A nanobody against a bacterial DUF3718 protein

The starting design is a nanobody (VHH) that sits across the strands and a helix of its target, a bacterial DUF3718 domain-containing protein. All structures and binding outcomes here come from computation, not experiment. Residues are numbered sequentially along each chain, without an antibody numbering scheme.

Target: MKVILFLVISGISNGSDEAFNYQLQKEYTDTKECVQASIIMRKVLRAEDNLQARETDVFAHCEISKEGLNAEEYSQESNKIRRLEKFYTTTKW

Starting design: EVQLVESGGGLVQAGGSLRLSCVASGITGGLGIMAWYRQPPGNERDWVATIIGDRPRYADSVKGRFTVSRDNAKNTLYLQMNSLEPEDTATYYCWDIWNLIWGQGTLVTVSS

Predicted starting complex, target first:
Amino acid sequence: MKVILFLVISGISNGSDEAFNYQLQKEYTDTKECVQASIIMRKVLRAEDNLQARETDVFAHCEISKEGLNAEEYSQESNKIRRLEKFYTTTKW
Amino acid sequence: EVQLVESGGGLVQAGGSLRLSCVASGITGGLGIMAWYRQPPGNERDWVATIIGDRPRYADSVKGRFTVSRDNAKNTLYLQMNSLEPEDTATYYCWDIWNLIWGQGTLVTVSS
């Protein structure tokens, strides 16, 4: 099973003279590992931005591949991602 | 598999300079997100600097004194530390945020 971590970091668009968009993606075979990584990256990069008193948009999300899954399996794995994201959002790192 | 090895730490007098290196092995290429963190004795690990692609970011406490850079041909991340102060004393860690891999750290001691 493949799950894809998408990371997008955008520079400040709130009156900044410079804008940037930095995009990465990475494959995982374990949904839990993908969600943990996405939450860690989001929290760390947003915390660094707050310490600098700067604003960036950090998007990190896991998406499951449909390949090799029937509709029920896909729905179950997608729901697992949502549950894990909720759980780890409240977990200290 | 990715491994990070820091070097360049040591004892330096206040006002001095030191350059840390973090050599990555097992990296397959591509842009990454690399950072320096430090842990003062008996304290929590604090953020120092991050480089995202070619864009550096710094904690306020080191801005203007520290410079993060990287040499992709050598898979090496650098931290140039100038105007060192005793409060900069810490174990400095390299972190590959993209791969979630930490180095083992290098000790920097700044004496007054």

In the binder's CDR3, Trp98 lies between the target's strands and helical Met41, while Trp95 and Leu100 rest on the helix. Ile33 of CDR1 touches target Leu24 and Leu45. CDR2 meets target Ile9, Phe20 and Tyr22, and its Arg57 forms a salt bridge with target Asp49. The binder's Tyr37, Trp47 and Thr50 hydrogen-bond to target Glu48. Each candidate is made from the working design, the best so far, and compared with it.

1. A59S edits a CDR2 alanine that grazes target Gln52. The prediction: no change in binding. Serine is just as peripheral, and its hydroxyl finds no partner on the target. Binder Trp98 loses its backbone hydrogen bond to target Lys26, at no evident cost. Ala59 stays.

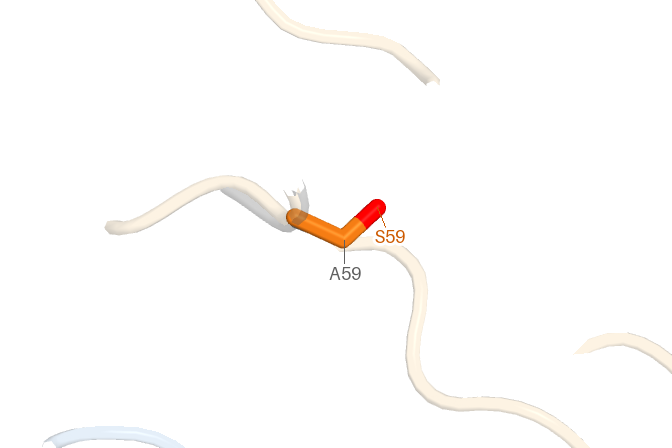
A59S, with no target residue near enough to draw; close-ups show the old side chain in gray, the new in orange and target residues in blue. The close-ups each come from a single predicted structure, whose polar contacts are dashed; the description keeps to bonds found in a majority of the models.

2. G53I/R55D replaces a CDR2 glycine that brushes target Tyr22 and an arginine that leans on target Phe20. Under these edits, predicted affinity moves upward. Both new side chains pack against Tyr22, Asp55 also hydrogen-bonds to it, and binder Lys63 gains a hydrogen bond to target Gln52. Fuller use of the tyrosine's ring and hydroxyl is a plausible reason, though neither edit can be credited alone. This becomes the working design.

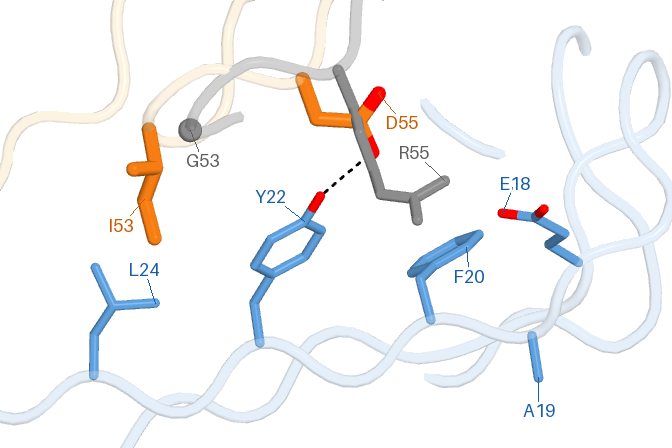
G53I/R55D beside target Glu18, Phe20, Tyr22 and Leu24.

3. Y58R alters a CDR2 tyrosine that makes a backbone hydrogen bond with target Gln52. The thing to know about this edit is that it leaves the modelled interaction essentially alone. Arginine only skims Gln52, so the lost bond seems to contribute little. Tyr58 is retained.

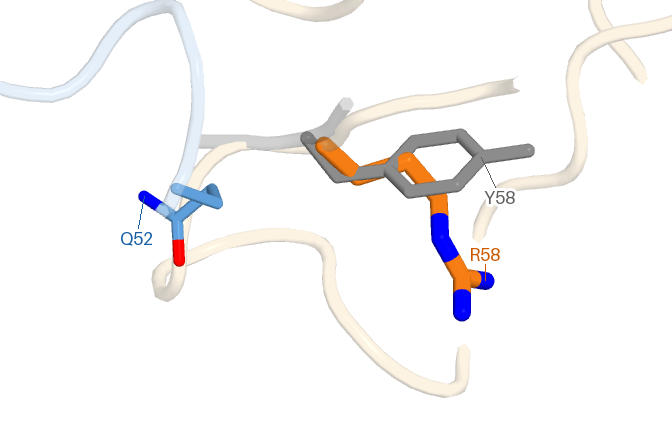
Y58R beside target Gln52.

4. W98Y changes the CDR3 tryptophan that contacts target Leu5, Leu7, Leu24, Gln25, Lys26 and Met41, with a backbone hydrogen bond to Lys26. The forecast: a worse binder. Tyrosine keeps much of the packing but loses Leu5, Gln25 and the bond. Its smaller ring probably covers this largely nonpolar patch less fully than the indole does. Trp98 stays.

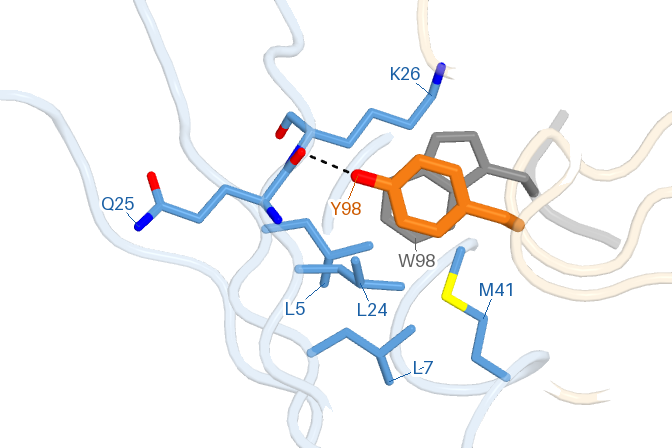
W98Y among target Leu5, Leu7, Leu24, Gln25, Lys26 and Met41.

5. L31Q/Y58F edits a CDR1 leucine at the fringe of target Leu24, along with the tyrosine bonded to target Gln52. Computed affinity does not appreciably move. Gln31 makes no lasting contact, and Phe58 loses the bond and scarcely reaches Gln52. Neither side chain appears to bear much load in this pose, and neither edit is kept.

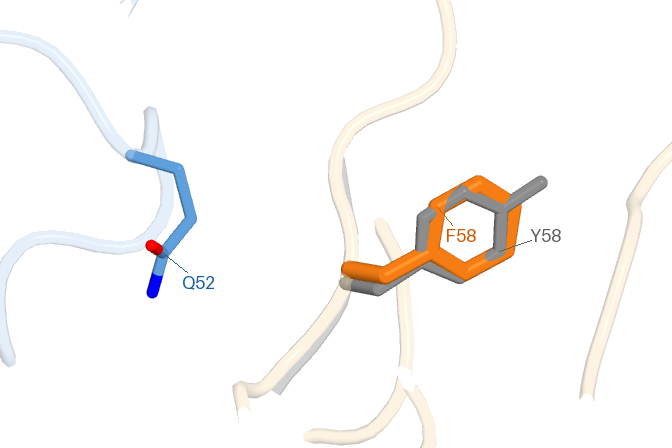
Y58F beside target Gln52.

6. P56T replaces a CDR2 proline that has no regular contact with the target. The edit is expected to leave the interaction much as it is. Thr56 and binder Asp55 form hydrogen bonds to target Asn14, both involving backbone atoms. However, Asp55 lets go of target Tyr22 and binder Ile33 leaves target Leu45, so gains and losses may cancel. Pro56 remains.

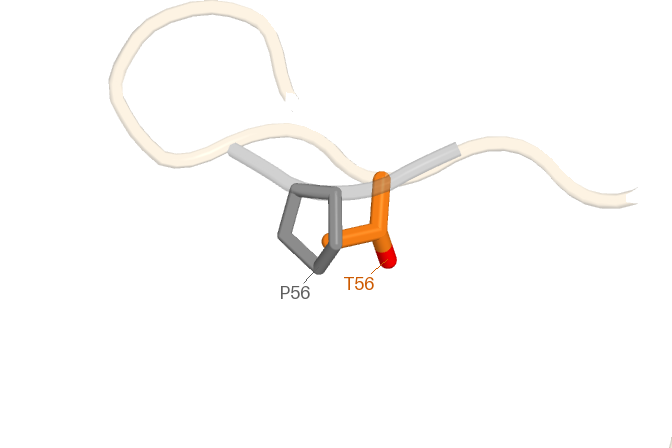
P56T, with no target residue within drawing range.

7. I97R/W98T changes a CDR3 isoleucine lightly touching target Met41, Val44, Leu45 and Glu48, and the neighbouring tryptophan that spans strands and helix. The prediction: a far worse binder. The candidate cannot be placed reliably on the target. Losing the large ring and bringing a charge to a mostly nonpolar helix face could both contribute. The pair is discarded.

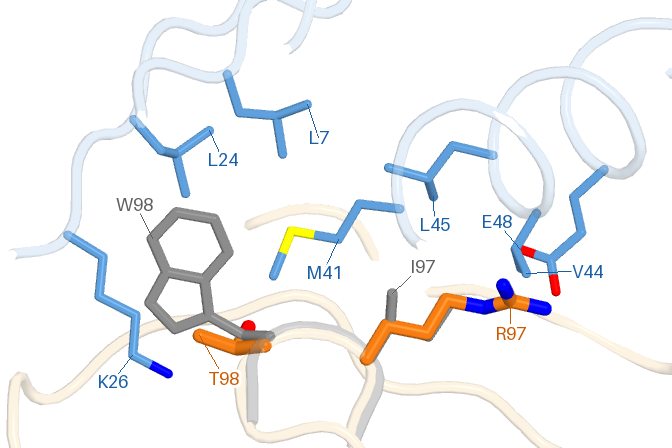
I97R/W98T laid onto the earlier design's pose, near target Leu7, Leu24, Lys26, Met41, Val44, Leu45 and Glu48.

8. Y58W enlarges the binder residue whose backbone hydrogen bond goes to target Gln52. Under this edit, predicted affinity holds about level. Tryptophan makes only glancing contact, and the hydrogen bonds from binder Asp55 to target Tyr22 and from binder Lys63 to Gln52 disappear. The larger ring apparently finds no additional surface to cover. The working design stands.

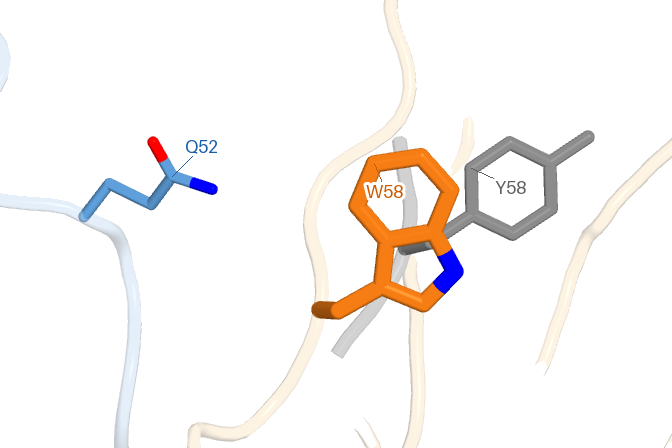
Y58W beside target Gln52.

9. R57E/W98Q replaces the CDR2 arginine, now packed against target Phe20 and Gln52, and the tryptophan lying on target Leu7, Leu24 and Met41. Together the edits greatly weaken the modelled interaction, and no dependable pose emerges. Glutamine is probably a poor substitute for a broad aromatic face, but its effect cannot be separated from the charge reversal at position 57. Neither is carried forward.

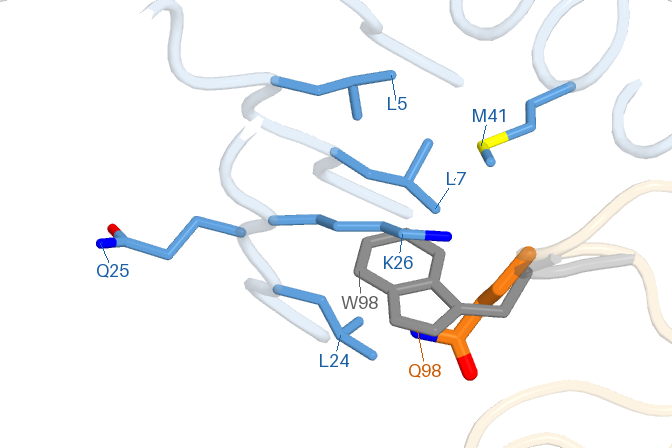
W98Q laid onto the earlier design's pose, among target Leu5, Leu7, Leu24, Gln25, Lys26 and Met41.

10. I33T/R57N edits the CDR1 isoleucine on target Leu45 and the arginine on target Phe20 and Gln52. The computed result: a much worse binder. Its position on the target is too uncertain to read contacts from. Both replacements are smaller and offer less nonpolar surface, which may explain the loss, although either could be responsible. Both are dropped.

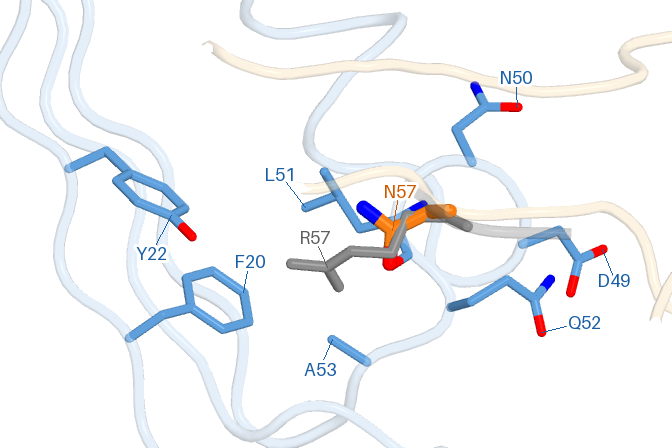
R57N near target Phe20, Tyr22, Asp49, Leu51 and Gln52.

11. R57L changes only that arginine, with its contacts to target Phe20 and Gln52. Predicted affinity rises. Leucine packs against target Ser13, binder Pro56 gains a backbone hydrogen bond to the same serine, and binder Ile52 and Asp55 take up Phe20. Binder Lys63 gives up its bond to Gln52. A compact, uncharged side chain seems to let CDR2 settle more closely on the strands. The candidate becomes the working design.

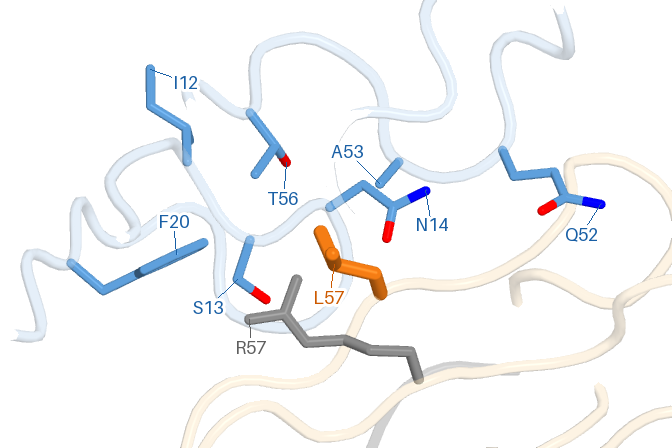
R57L near target Ile12, Ser13, Asn14, Phe20 and Gln52.

12. D54Y replaces a CDR2 aspartate at the margin of target Tyr22. What matters here is that the predicted interaction is about the same. The new ring remains marginal, suggesting that this position has little access to the target. Binder Ile97 gains packing on target Val44 without evident benefit. Asp54 stays.

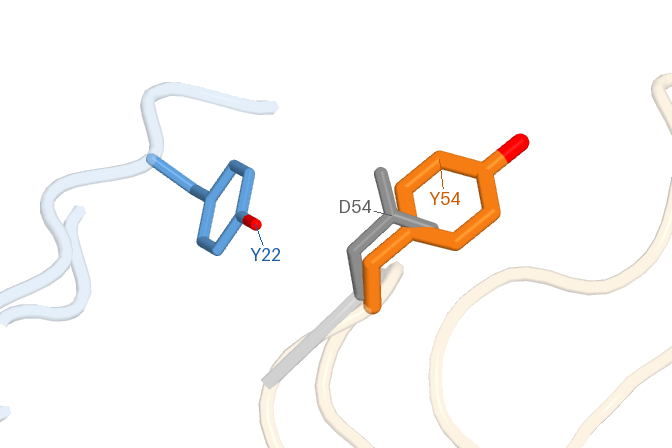
D54Y beside target Tyr22.

13. L57Y edits the binder leucine resting on target Ser13. The prediction: a far worse binder. Tyrosine packs on target Tyr22 and Leu51 and hydrogen-bonds to Tyr22, while binder Tyr37 bonds to target Glu48. Yet binder Ile52 loses target Ile9 and Phe20, and binder Asp55 also loses Phe20. The rigid ring probably disturbs CDR2's fit, costing more than the new contacts supply. Leu57 is retained.

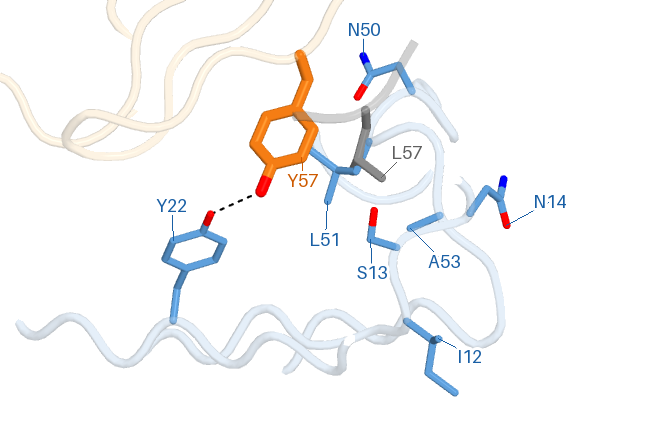
L57Y near target Ser13, Asn14, Tyr22 and Leu51.

14. W98N replaces only the tryptophan, which here contacts target Leu7, Leu24, Gln25, Lys26 and Met41. Under this edit, expected affinity falls steeply, and the model finds no trustworthy pose. Changing this position is therefore enough to undo the computed complex, presumably because a small amide cannot cover the hydrophobic patch. Trp98 remains.

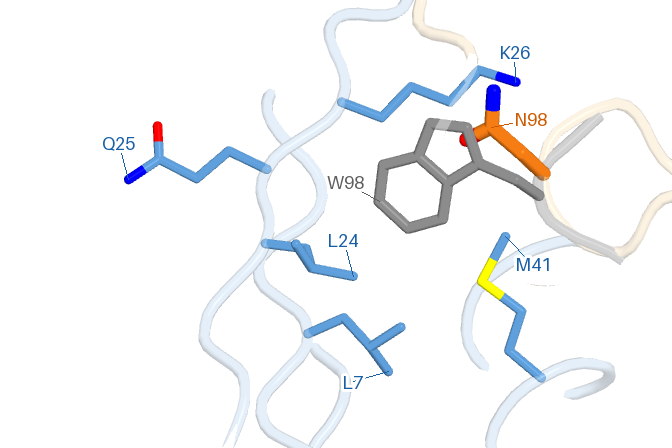
W98N laid onto the earlier design's pose, among target Leu7, Leu24, Gln25, Lys26 and Met41.

15. I53K/D55E changes the binder isoleucine on target Tyr22 and Leu24, and the aspartate that packs on target Phe20 and Tyr22 and hydrogen-bonds to the latter. The pair sharply weakens the predicted interaction, leaving no credible pose. Lysine would bring charge to a nonpolar contact, and the longer glutamate might miss Tyr22 or approach target Glu18. Their shares are unknown, and both are set aside.

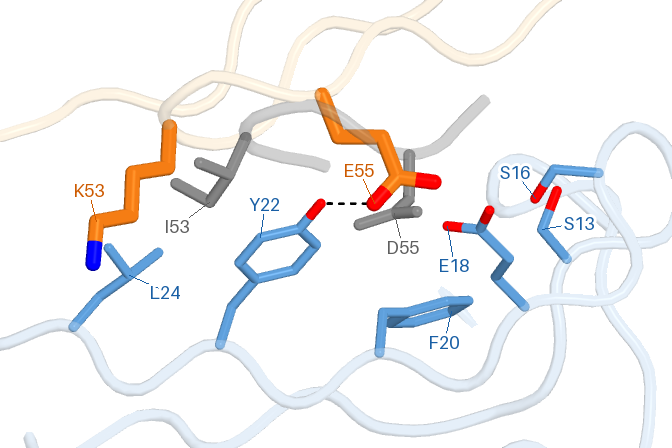
I53K/D55E near target Ser13, Glu18, Phe20, Tyr22 and Leu24.

16. G32K edits a CDR1 glycine that no longer has its original backbone hydrogen bond to target Tyr22, or any persistent contact. The forecast: a better binder. Lysine makes no lasting contact either. Binder Ile97 gains packing on target Val44, but that also occurs with D54Y, so the contacts do not explain the improvement. Lys32 joins the working design.

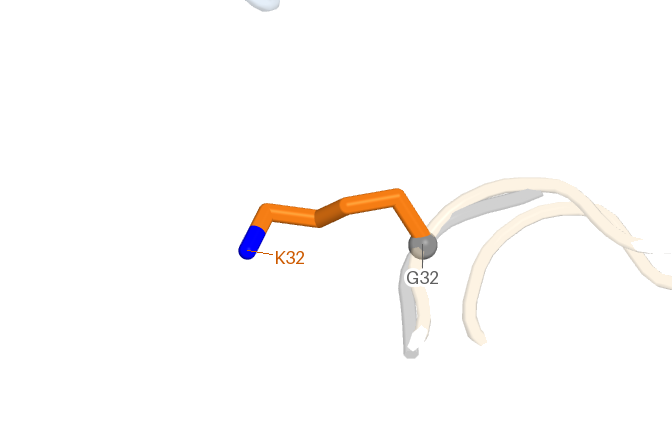
G32K, with no target residue close enough to show.

17. Y58R now replaces a tyrosine that packs on target Asn14 and Gly15 and makes a backbone hydrogen bond with Asn14. Under this edit, computed affinity moves downward. Arginine has backbone hydrogen bonds with Asn14 and target Gln52 but loses the packing. Binder Lys63 also leaves Asn14, and binder Pro56 shifts its bond from target Ser13 to Asn14. The same edit is neutral in candidate 3, so the ring probably matters only once it rests on this target loop. Tyr58 stays.

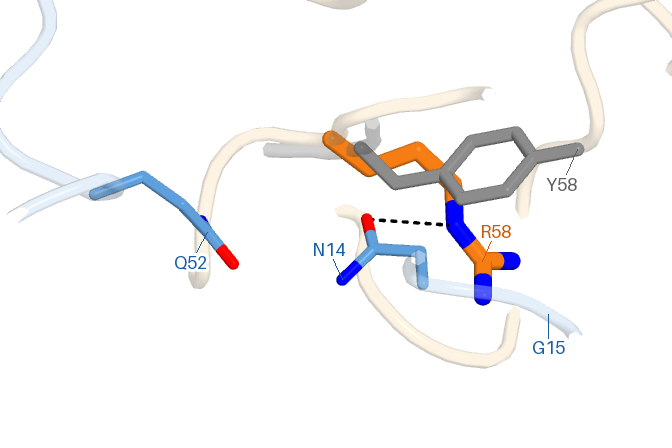
Y58R beside target Asn14, Gly15 and Gln52.

The best design overall is candidate 16, carrying G32K/G53I/R55D/R57L. Its interface is modelled with confidence, and it is predicted to bind far better than the starting design.

Final design: EVQLVESGGGLVQAGGSLRLSCVASGITGGLKIMAWYRQPPGNERDWVATIIIDDPLYADSVKGRFTVSRDNAKNTLYLQMNSLEPEDTATYYCWDIWNLIWGQGTLVTVSS

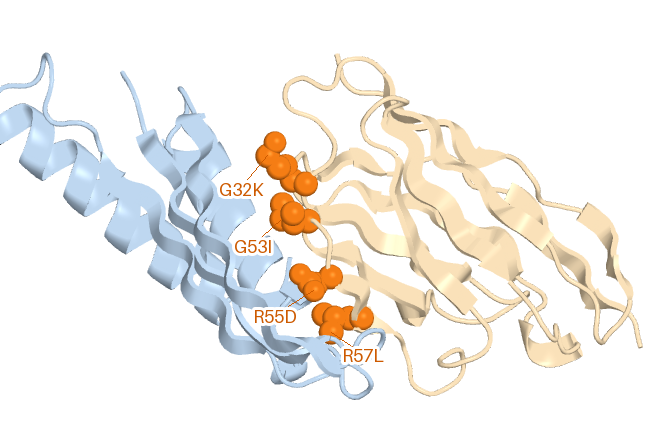
The whole final complex, with the target in pale blue, the binder in pale orange and side chains that differ from the start as orange spheres.

Against this target, the predictions favor a large aromatic anchor at binder position 98, where tryptophan covers target Leu7, Leu24, Lys26 and Met41. Around it, the binder's nonpolar Ile33, Trp95, Ile97 and Leu100 cover the helix from Ala37 to Leu45, and its Asn99 hydrogen-bonds to target Lys26.

In CDR2, they favor branched nonpolar side chains at 52 and 53 over target Ile9, Phe20, Tyr22 and Leu24. Binder Asp55, adopted together with Ile53, supplies a short hydrogen-bond partner for Tyr22, although it lies near the like-charged target Glu18. Position 57 does best with leucine against target Ser13, and in that setting position 58 prefers tyrosine to arginine on the target's Asn14 loop. Binder Lys32 is favored for unclear reasons, while the edits tried at 31, 54, 56 and 59 offer little.

The predictions argue against smaller or more polar residues at 98, tyrosine at 57, and the pairs I53K/D55E and I33T/R57N. They also caution against trading established packing for new hydrogen bonds.